# An antibody Fv against the UBX domain of FAF1

The target is the UBX domain of human FAS-associated factor 1 (FAF1), a small domain with a ubiquitin-like fold. The site consists of a loop, the strands beside it and a neighboring stretch with short helices. The binder is an antibody Fv, made of a heavy and a light variable domain.

Target sequence: NAEPVSKLRIRTPSGEFLERRFLASNKLQIVFDFVASKGFPWDEYKLLSTFPRRDVTQLDPNKSLLEVKLFPQETLFL

Starting design: VH: QVQLVQSGAEVKKPGSSVKVSCKASGYTFTEYDIHWVRQAPGQGLEWMGIIILEYDERYYNQRFKGRVTITADESTSTAYMELSSLRSEDTAVYYCARGLEVEDAIEYWGQGTLVTVSS VL: DIVMTQTPLSLSVTPGQPASISCRSSQSLLDLLGEENLHWYLQKPGQSPQLLIYKVSNRASGVPDRFSGSGSGTDFTLKISRVEAEDVGVYYCMQVFNKSLTFGQGTKLEIK

The predicted pose of the binder on its target:
Amino acid sequence: NAEPVSKLRIRTPSGEFLERRFLASNKLQIVFDFVASKGFPWDEYKLLSTFPRRDVTQLDPNKSLLEVKLFPQETLFL
Amino acid sequence: QVQLVQSGAEVKKPGSSVKVSCKASGYTFTEYDIHWVRQAPGQGLEWMGIIILEYDERYYNQRFKGRVTITADESTSTAYMELSSLRSEDTAVYYCARGLEVEDAIEYWGQGTLVTVSS
Amino acid sequence: DIVMTQTPLSLSVTPGQPASISCRSSQSLLDLLGEENLHWYLQKPGQSPQLLIYKVSNRASGVPDRFSGSGSGTDFTLKISRVEAEDVGVYYCMQVFNKSLTFGQGTKLEIK
Repeated sequence: NAEPVSKLRIRTPSGEFLERRFLASNKLQIVFDFVASKGFPWDEYKLLSTFPRRDVTQLDPNKSLLEVKLFPQETLFL
Repeated sequence: QVQLVQSGAEVKKPGSSVKVSCKASGYTFTEYDIHWVRQAPGQGLEWMGIIILEYDERYYNQRFKGRVTITADESTSTAYMELSSLRSEDTAVYYCARGLEVEDAIEYWGQGTLVTVSS
Repeated sequence: DIVMTQTPLSLSVTPGQPASISCRSSQSLLDLLGEENLHWYLQKPGQSPQLLIYKVSNRASGVPDRFSGSGSGTDFTLKISRVEAEDVGVYYCMQVFNKSLTFGQGTKLEIK
């Protein structure tokens, strides 16, 4: 059984994309850690989905990517 | 004061395309989303799609996927909706409308553009 | 896709009497922040739609307090406590969920 994968693309303010695959079962916190490791700490940047408009950093970081609807793929914006 | 002014009524033949314009004023154009909604005679409202100008993102109602193209010209604060391969069932009033960013509601509507598709 | 079903599709009301319009979604509209992205619009004859209620129960600017919205999950209601002549038109519920926006089929309100 292959575990489901979430493919996320995250556009930075400069217009470049950070891309990474995560397990759908991973906690949302792992995404925040990833963008922080790239210079975008969550206490300084929002992480937005756009339709409906939603700041993902306000969600429970202990929920899985599947639970927060960041699966099978999603584009987010810093 | 927010205002959305649309282009005038059009009569089109089946198989052609129509492009409706929507000129915005009274606010910062790129800060708000623009929706397109249509209404066939005597029928309800049907969402066609959205352009999210801040992020240059577009989403379309899948019923129209492939026939609808939404664009914008920031220099003129004008959004456009193009519907291709027109059929008589596409006869409708087409509205542009500005979203209410925080609440995801549609707040300001244009006056509507009647597009009639007839042979 | 979420289907929005309104009942009734038409109603005729004596001025001064209450009216109630139901909107049911095919799945829960409750998001992960505990909110429902469900809105109500009125289209008066010959006019563009206008926002009445946003996020279930919040009246838009300039909307009289005789209009109220309620509900949760899959069942939502718009109430008009005392119908007036200017309230005639077609009422629509609308939802936004997961990159999709859907209107109900509309409820025509007429005066007897």

Binder residues carry the prefix H: or L: for the heavy or light chain, and target residues have no prefix. Numbering runs sequentially along each chain and follows no antibody scheme. Every structure and binding effect described here is computed, not measured.

Each mutant is built on the best design so far, called the reference, and compared with it. Its changes carry forward only if it becomes the new reference.

## The central loop and its flanks

The first mutant is H:Asp104→Met/L:Lys99→Leu. H:Asp104, in CDR-H3, rests against Pro52 and hydrogen-bonds to the backbone of Arg53. L:Lys99, in CDR-L3, forms a backbone-to-backbone hydrogen bond with Phe51 and a salt bridge with Glu74. If both changes are applied, predicted binding falls sharply. The model finds no convincing placement for the binder. Replacing two charged groups with hydrocarbon-rich ones plausibly removes polar anchors, though this pair cannot show which loss matters more.

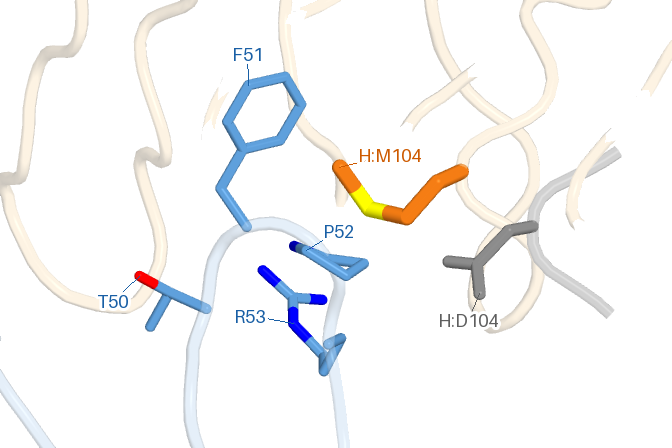
H:Asp104→Met beside Thr50, Phe51, Pro52 and Arg53, with the old side chain in gray, the new one in orange and target residues in blue. Dashes in these pictures mark polar contacts in a single prediction; the discussion ignores those that don't recur across predictions.

L:Leu32→Glu alters a CDR-L1 residue that touches Val68. In silico, this mutant's affinity is on par with the reference. The glutamate forms salt bridges with Arg54 and Lys69, but across the interface H:Glu54 loses its bridge to Arg53 and H:Tyr55 shifts off Thr50. The gains and losses may cancel.

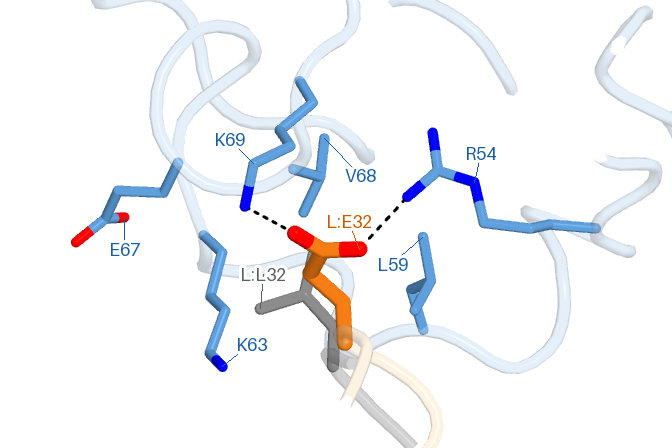
L:Leu32→Glu with Arg54, Val68 and Lys69 among the surrounding target residues.

In H:Glu57→Tyr/L:Leu101→Ala, the original glutamate lies against Phe77 and the leucine against Phe51. Taken as a pair, these changes are predicted to tighten binding slightly, and the mutant becomes the reference. H:Tyr57 covers Thr75 as well as Phe77, while L:Ala101 still reaches Phe51. H:Tyr59 and L:Lys99 also gain hydrogen bonds to Thr50. The loop may be seated a little better, but neither change can be credited separately.

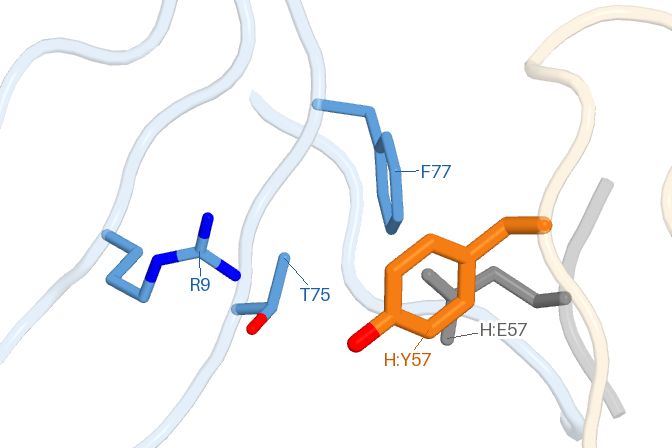
H:Glu57→Tyr next to Arg9, Thr75 and Phe77.

## CDR-H2 and the surroundings of Arg53

H:Tyr55→Asp/L:Leu33→Tyr alters both flanks. H:Tyr55 lies over Leu48, Thr50 and Phe77, with its backbone hydrogen-bonded to Arg11, and L:Leu33 touches Arg54, Gln58 and Leu59. If the binder takes both changes, binding is expected to stay flat. H:Asp55 gives up some packing and pairs with Arg53, which H:Glu54 releases. L:Tyr33 spreads over Arg54, Asp55, Val56 and Leu59. This looks like an exchange of contacts of similar worth.

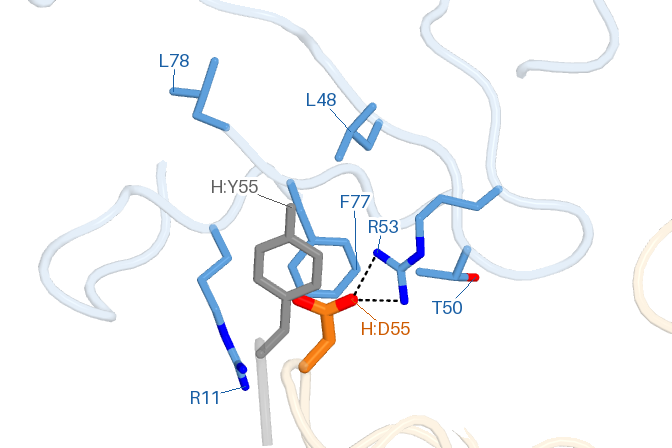
H:Tyr55→Asp with Arg11, Leu48, Thr50, Arg53 and Phe77.

H:Tyr55→Leu replaces the same ring over Leu48, Thr50 and Phe77, this time alone. Computed affinity declines relative to the reference. The leucine keeps Phe77 but leaves Leu48 and Thr50 for Arg11, Phe17 and Thr75. Meanwhile, H:Tyr57 comes off Phe77, L:Lys99 loses its bond to the Thr50 backbone, and L:Ala101 leaves Phe51. The branched side chain seems to settle in a different spot and loosen the fit elsewhere, so hydrophobicity alone is a poor guide here.

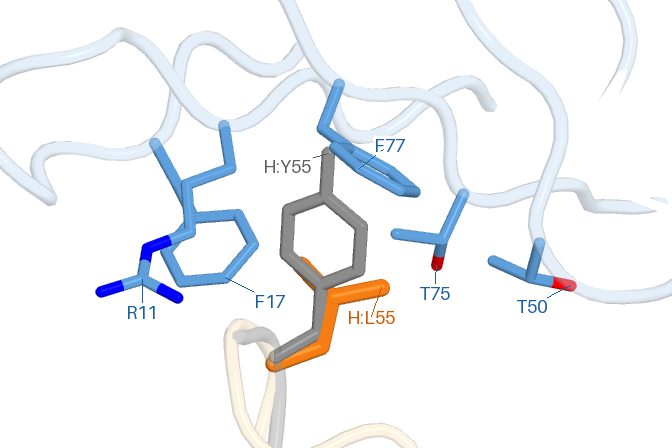
H:Tyr55→Leu near Arg11, Phe17, Thr50, Thr75 and Phe77, with the old binder superimposed on the new pose.

H:Glu101→Gln removes the charge from a CDR-H3 residue that only grazes Arg53. Taken alone, this mutant may well bind as tightly as the reference, according to the prediction. The glutamine stays just as peripheral. An acid near an arginine need not contribute much when the two form no steady salt bridge.

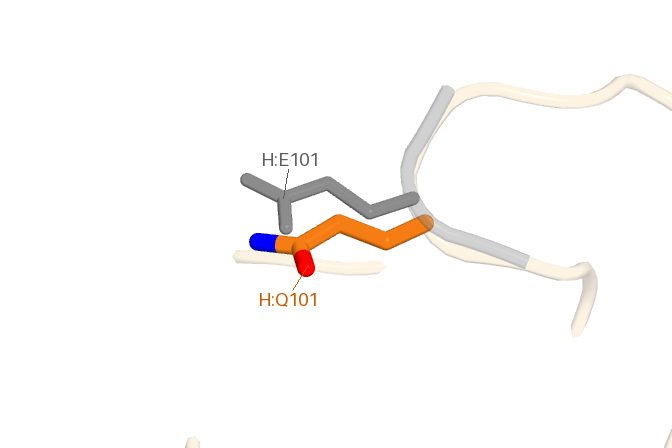
H:Glu101→Gln, with no target residue near enough to be drawn.

H:Tyr55→Phe/H:Tyr57→Glu takes the hydroxyl off the ring over Leu48, Thr50 and Phe77, and returns the tyrosine on Thr75 and Phe77 to its starting identity. If both changes are made, modelled binding holds level. H:Phe55 keeps the same packing partners, H:Glu54 takes over the backbone bond to Arg11, and H:Glu57 touches Phe77. The hydroxyl at H:55 thus appears dispensable, and any advantage of tyrosine at H:57 looks small.

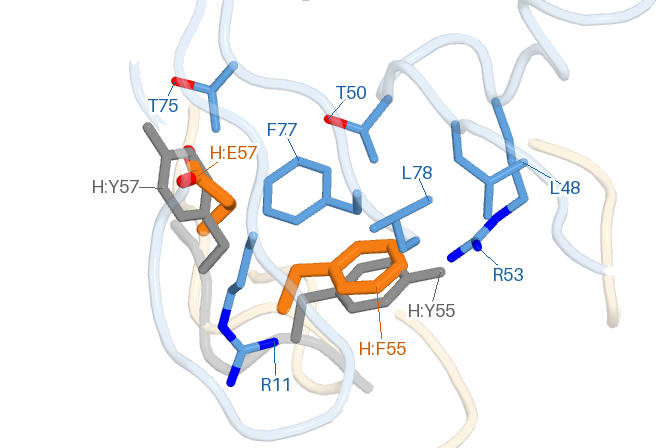
H:Tyr55→Phe/H:Tyr57→Glu facing Arg11, Leu48, Thr50, Thr75 and Phe77.

## The light-chain loops

L:Lys99→Phe replaces a residue that, in the current reference, hydrogen-bonds to Ser49 and the backbones of Thr50 and Phe51, and pairs with Glu74. In silico, affinity drops far below that of the reference. No reliable pose emerges, so there are no new contacts to interpret. A phenyl ring offers neither a charge nor a hydrogen-bond donor, and this arrangement of the interface probably depends on them.

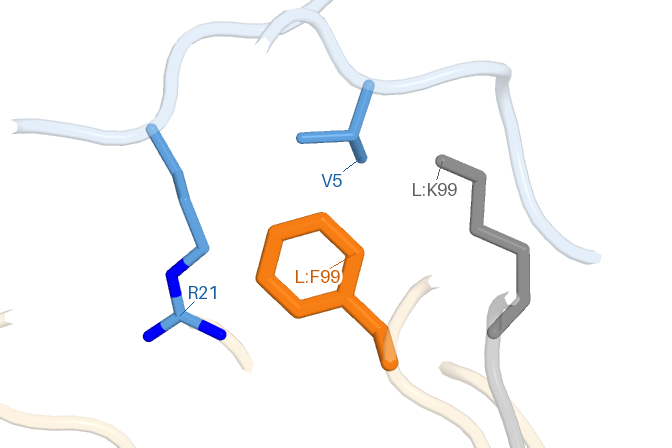
L:Lys99→Phe with Val5 and Arg21, the old binder overlaid on the new pose.

L:Leu33→Gln puts an amide where leucine meets Arg54, Gln58 and Leu59. On its own, the change is predicted to leave binding about as tight as before. The glutamine lets go of Gln58 and Leu59 but stays against Arg54 and hydrogen-bonds to it. The polar contact may make up for the lost packing.

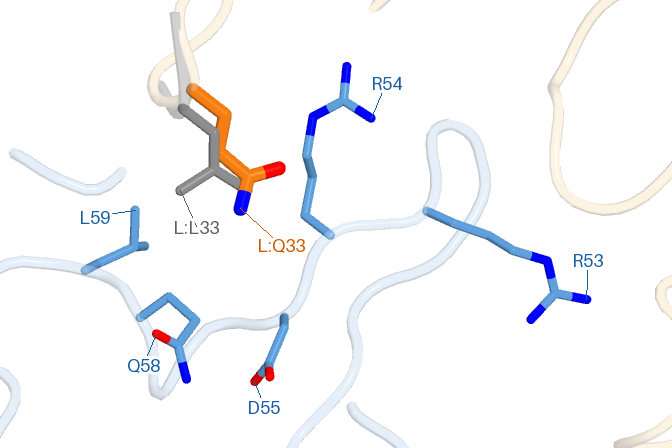
L:Leu33→Gln alongside Arg54, Asp55, Gln58 and Leu59.

L:Lys99→Ile exchanges the lysine that links Ser49, Thr50, Phe51 and Glu74 for a β-branched aliphatic residue. If it is applied, predicted binding goes down steeply. The complex cannot be modelled with confidence. Since isoleucine is smaller than phenylalanine, ring bulk is unlikely to be the whole problem at this position, and the missing ammonium group is the simpler explanation.

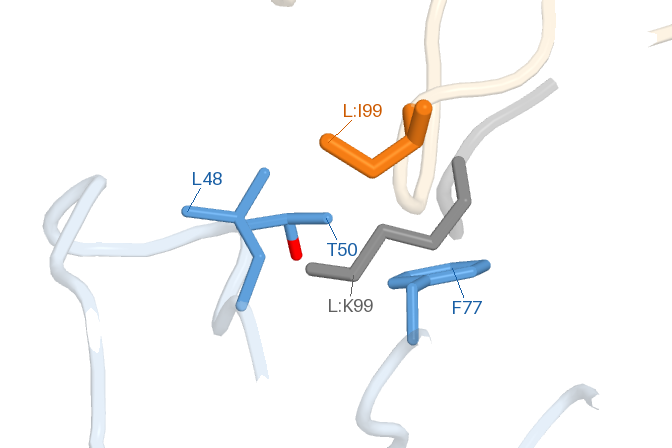
L:Lys99→Ile near Leu48, Thr50 and Phe77, with the old binder superimposed on the new pose.

## Around Phe77 and Phe51

H:Tyr55→Trp enlarges the ring that covers Leu48, Thr50 and Phe77. The computed affinity matches that of the reference. Tryptophan keeps those partners and also lies against Arg11 and Arg53, while H:Tyr57 loses Thr75 and H:Tyr59 loses its packing against Thr50. There appears to be room for a larger aromatic group, but what it adds may come at its neighbors' expense.

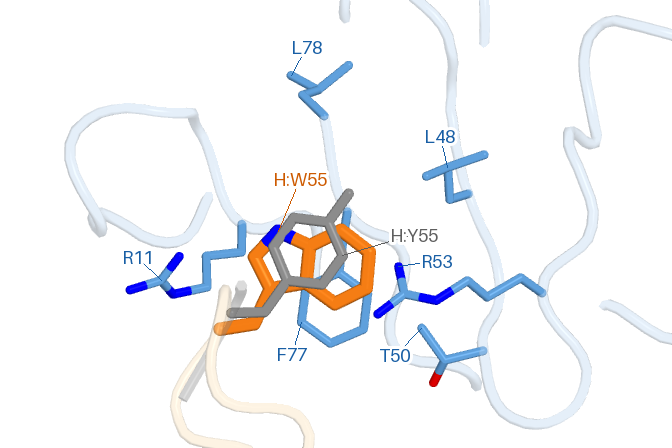
H:Tyr55→Trp among Arg11, Leu48, Thr50, Arg53 and Phe77.

H:Tyr57→Thr shortens the side chain lying on Thr75 and Phe77. Taken alone, this mutant is expected to bind about as tightly as the reference. Threonine only brushes Thr50 and Phe77, and Arg53 switches its salt bridge from H:Glu54 to H:Asp104. That so much side chain can go suggests H:57 bears little of the load.

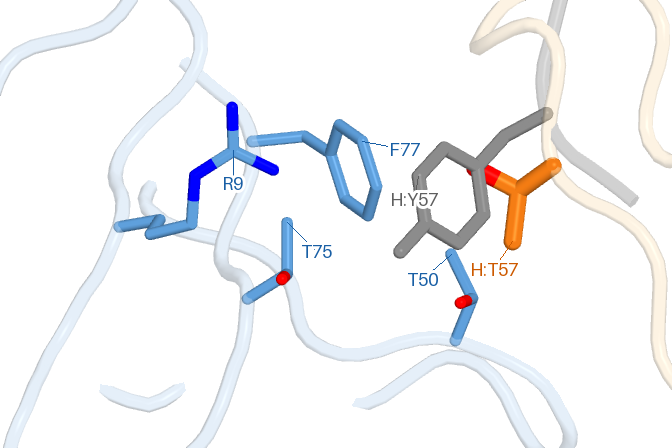
H:Tyr57→Thr with Arg9, Thr50, Thr75 and Phe77.

L:Val96→Gly/L:Lys99→Phe makes two changes in CDR-L3. The valine sits against Phe51 and Pro52, and the lysine bonds to Ser49, Thr50, Phe51 and Glu74. If they are applied together, predicted binding stays flat, and the reference is kept. The binder adopts a different pose, in which L:Phe99 lies against Leu48, Ser49, Thr50, Arg53 and Phe77, and L:Gly96 makes no lasting contact. Because L:Lys99→Phe alone fares so badly, the glycine presumably supplies the room or flexibility for this arrangement. The need for lysine therefore seems to belong to the original pose.

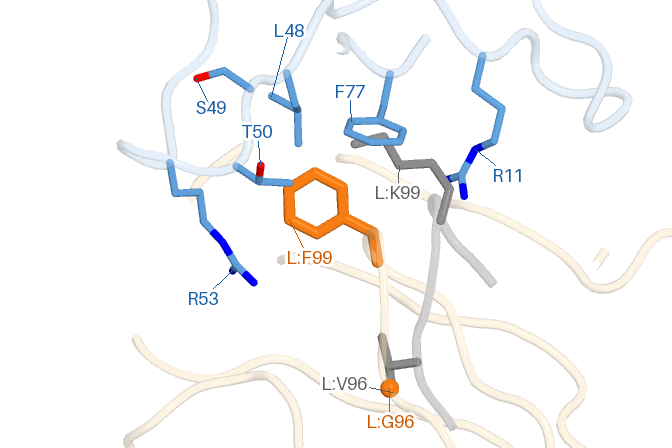
L:Val96→Gly/L:Lys99→Phe near Leu48, Ser49, Thr50, Arg53 and Phe77, with the old binder overlaid on the new pose.

H:Asp104→Tyr/L:Val96→Leu changes two residues that flank Pro52. The aspartate also bonds to the Arg53 backbone, and the valine also touches Phe51. In silico, affinity declines greatly relative to the reference. The model gives no trustworthy structure for the complex. Larger side chains may crowd the loop, or the aspartate's hydrogen bond may be missed, and the pair does not separate these explanations.

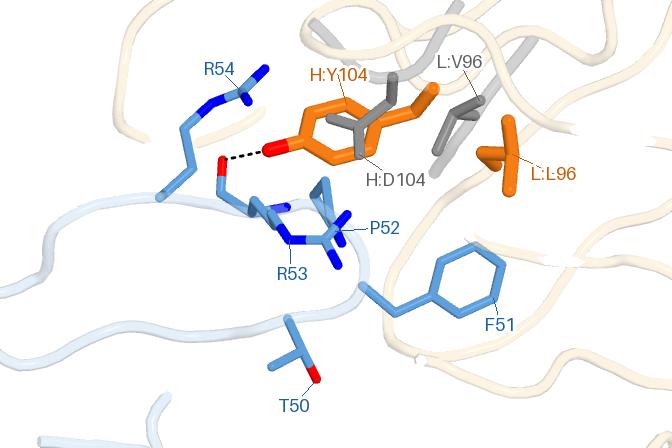
H:Asp104→Tyr/L:Val96→Leu around the target loop from Thr50 to Arg54.

## CDR-L1 and the heavy-chain rim

L:Leu32→Glu/L:Leu33→Gln replaces adjacent leucines, the first touching Val68 and the second Arg54, Gln58 and Leu59. Taken together, the changes may well leave binding where it is, the model suggests. L:Glu32 pairs with Arg54 and rests on Val68 and Lys69, without a salt bridge to the lysine. L:Gln33 retains only Arg54. The new charge pair may be offset by the packing lost next door.

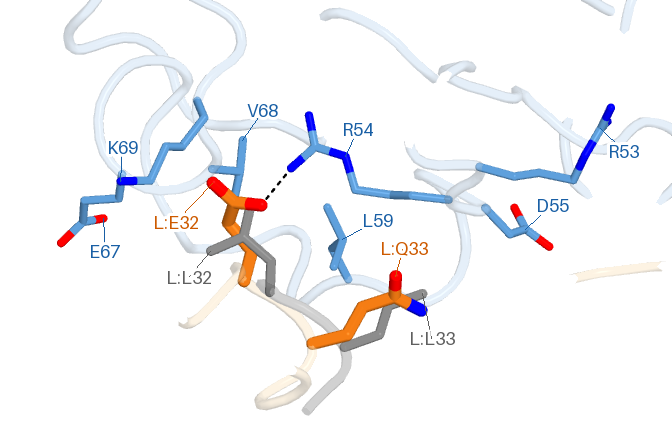
L:Leu32→Glu/L:Leu33→Gln facing Arg54, Leu59, Val68 and Lys69.

L:Leu32→Glu, again replacing the leucine on Val68, is now made singly in the reference that carries H:Tyr57 and L:Ala101. Computed affinity improves, and this mutant becomes the reference. The glutamate bridges to both Arg54 and Lys69 while keeping contact with Val68, and nothing is lost elsewhere. An acid suits this basic patch, yet the same change is neutral in the starting design and alongside L:Gln33. Its benefit probably shows only when the other contacts stay in place.

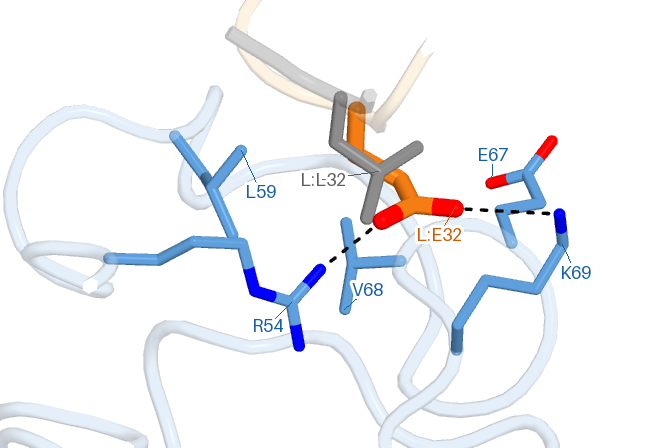
L:Leu32→Glu with Arg54, Leu59, Glu67, Val68 and Lys69.

H:Tyr57→Leu swaps the ring on Thr75 and Phe77 for an aliphatic group. If this change is made, binding is predicted to remain about the same. Leucine touches Thr50 and Phe77, while H:Tyr59 stops packing against Thr50. As with glutamate and threonine, the result suggests a permissive position.

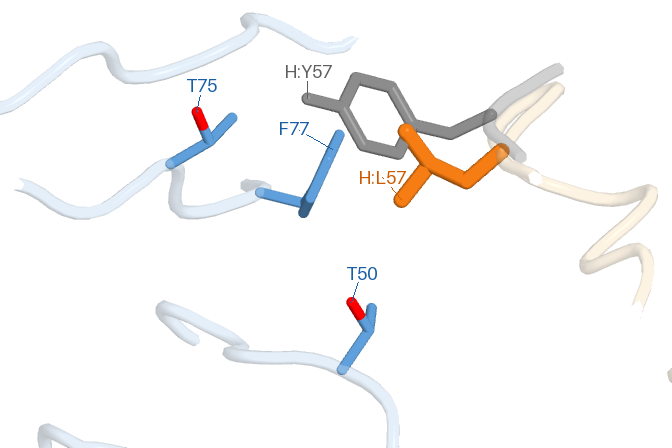
H:Tyr57→Leu beside Thr50, Thr75 and Phe77.

H:Val102→Gly removes a CDR-H3 side chain that scarcely reaches Arg53. In silico, affinity improves over the reference, and the change is kept. The glycine is just as marginal to the interface, but nearby H:Asp104 now packs against Arg53. That contact also appears in mutants with unchanged predicted binding, so it does not explain the gain by itself. Glycine may let the loop take a more comfortable backbone shape.

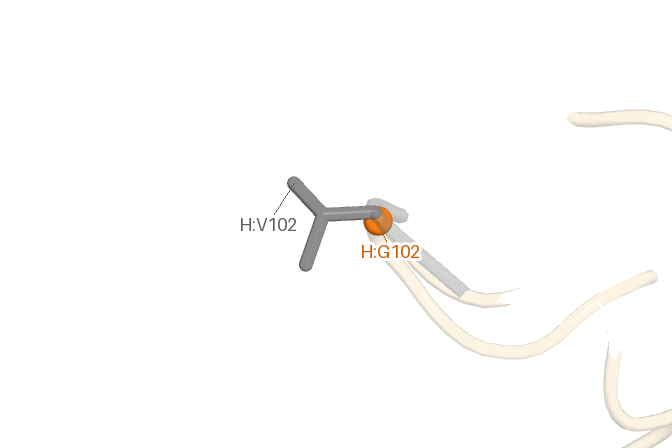
H:Val102→Gly, with no target residue within drawing distance.

## The whole interface

The best design overall carries H:Glu57→Tyr/H:Val102→Gly/L:Leu32→Glu/L:Leu101→Ala. It is predicted to bind far better than the starting design, with moderate confidence in the modelled interface.

Final design: VH: QVQLVQSGAEVKKPGSSVKVSCKASGYTFTEYDIHWVRQAPGQGLEWMGIIILEYDYRYYNQRFKGRVTITADESTSTAYMELSSLRSEDTAVYYCARGLEGEDAIEYWGQGTLVTVSS VL: DIVMTQTPLSLSVTPGQPASISCRSSQSLLDELGEENLHWYLQKPGQSPQLLIYKVSNRASGVPDRFSGSGSGTDFTLKISRVEAEDVGVYYCMQVFNKSATFGQGTKLEIK

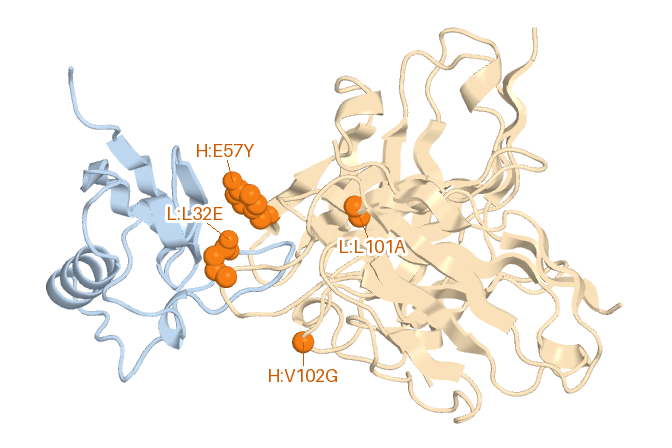
The final complex, with the target in pale blue, the binder in pale orange and the side chains that differ from the start as orange spheres.

The predictions favor a binder that encloses Phe51 in a largely hydrophobic pocket and holds the surrounding backbone with polar groups. H:His35, H:Trp47, H:Ile50 and H:Tyr59 line that pocket, although no mutant tests them, and L:Val96 and L:Ala101 complete it. In this pose, the clearest preference is for lysine at L:99, which reaches both the loop and Glu74. Aspartate at H:104 also looks worth keeping for its bond to the Arg53 backbone, though that evidence comes only from double mutants.

On the flanks, the predictions favor glutamate at L:32 between Arg54 and Lys69, with leucine retained at L:33, and glycine at H:102. An aromatic ring at H:55 preserves the packing over Leu48, Thr50 and Phe77, although aspartate is tolerated there in one double mutant. H:57 accepts varied side chains, and H:101 does not appear to need its charge.

The predictions argue against leucine at H:55, against enlarging H:104 and L:96 together, and against hydrophobic replacements for L:Lys99. The one exception, phenylalanine at L:99 paired with glycine at L:96, changes the pose and brings no predicted gain.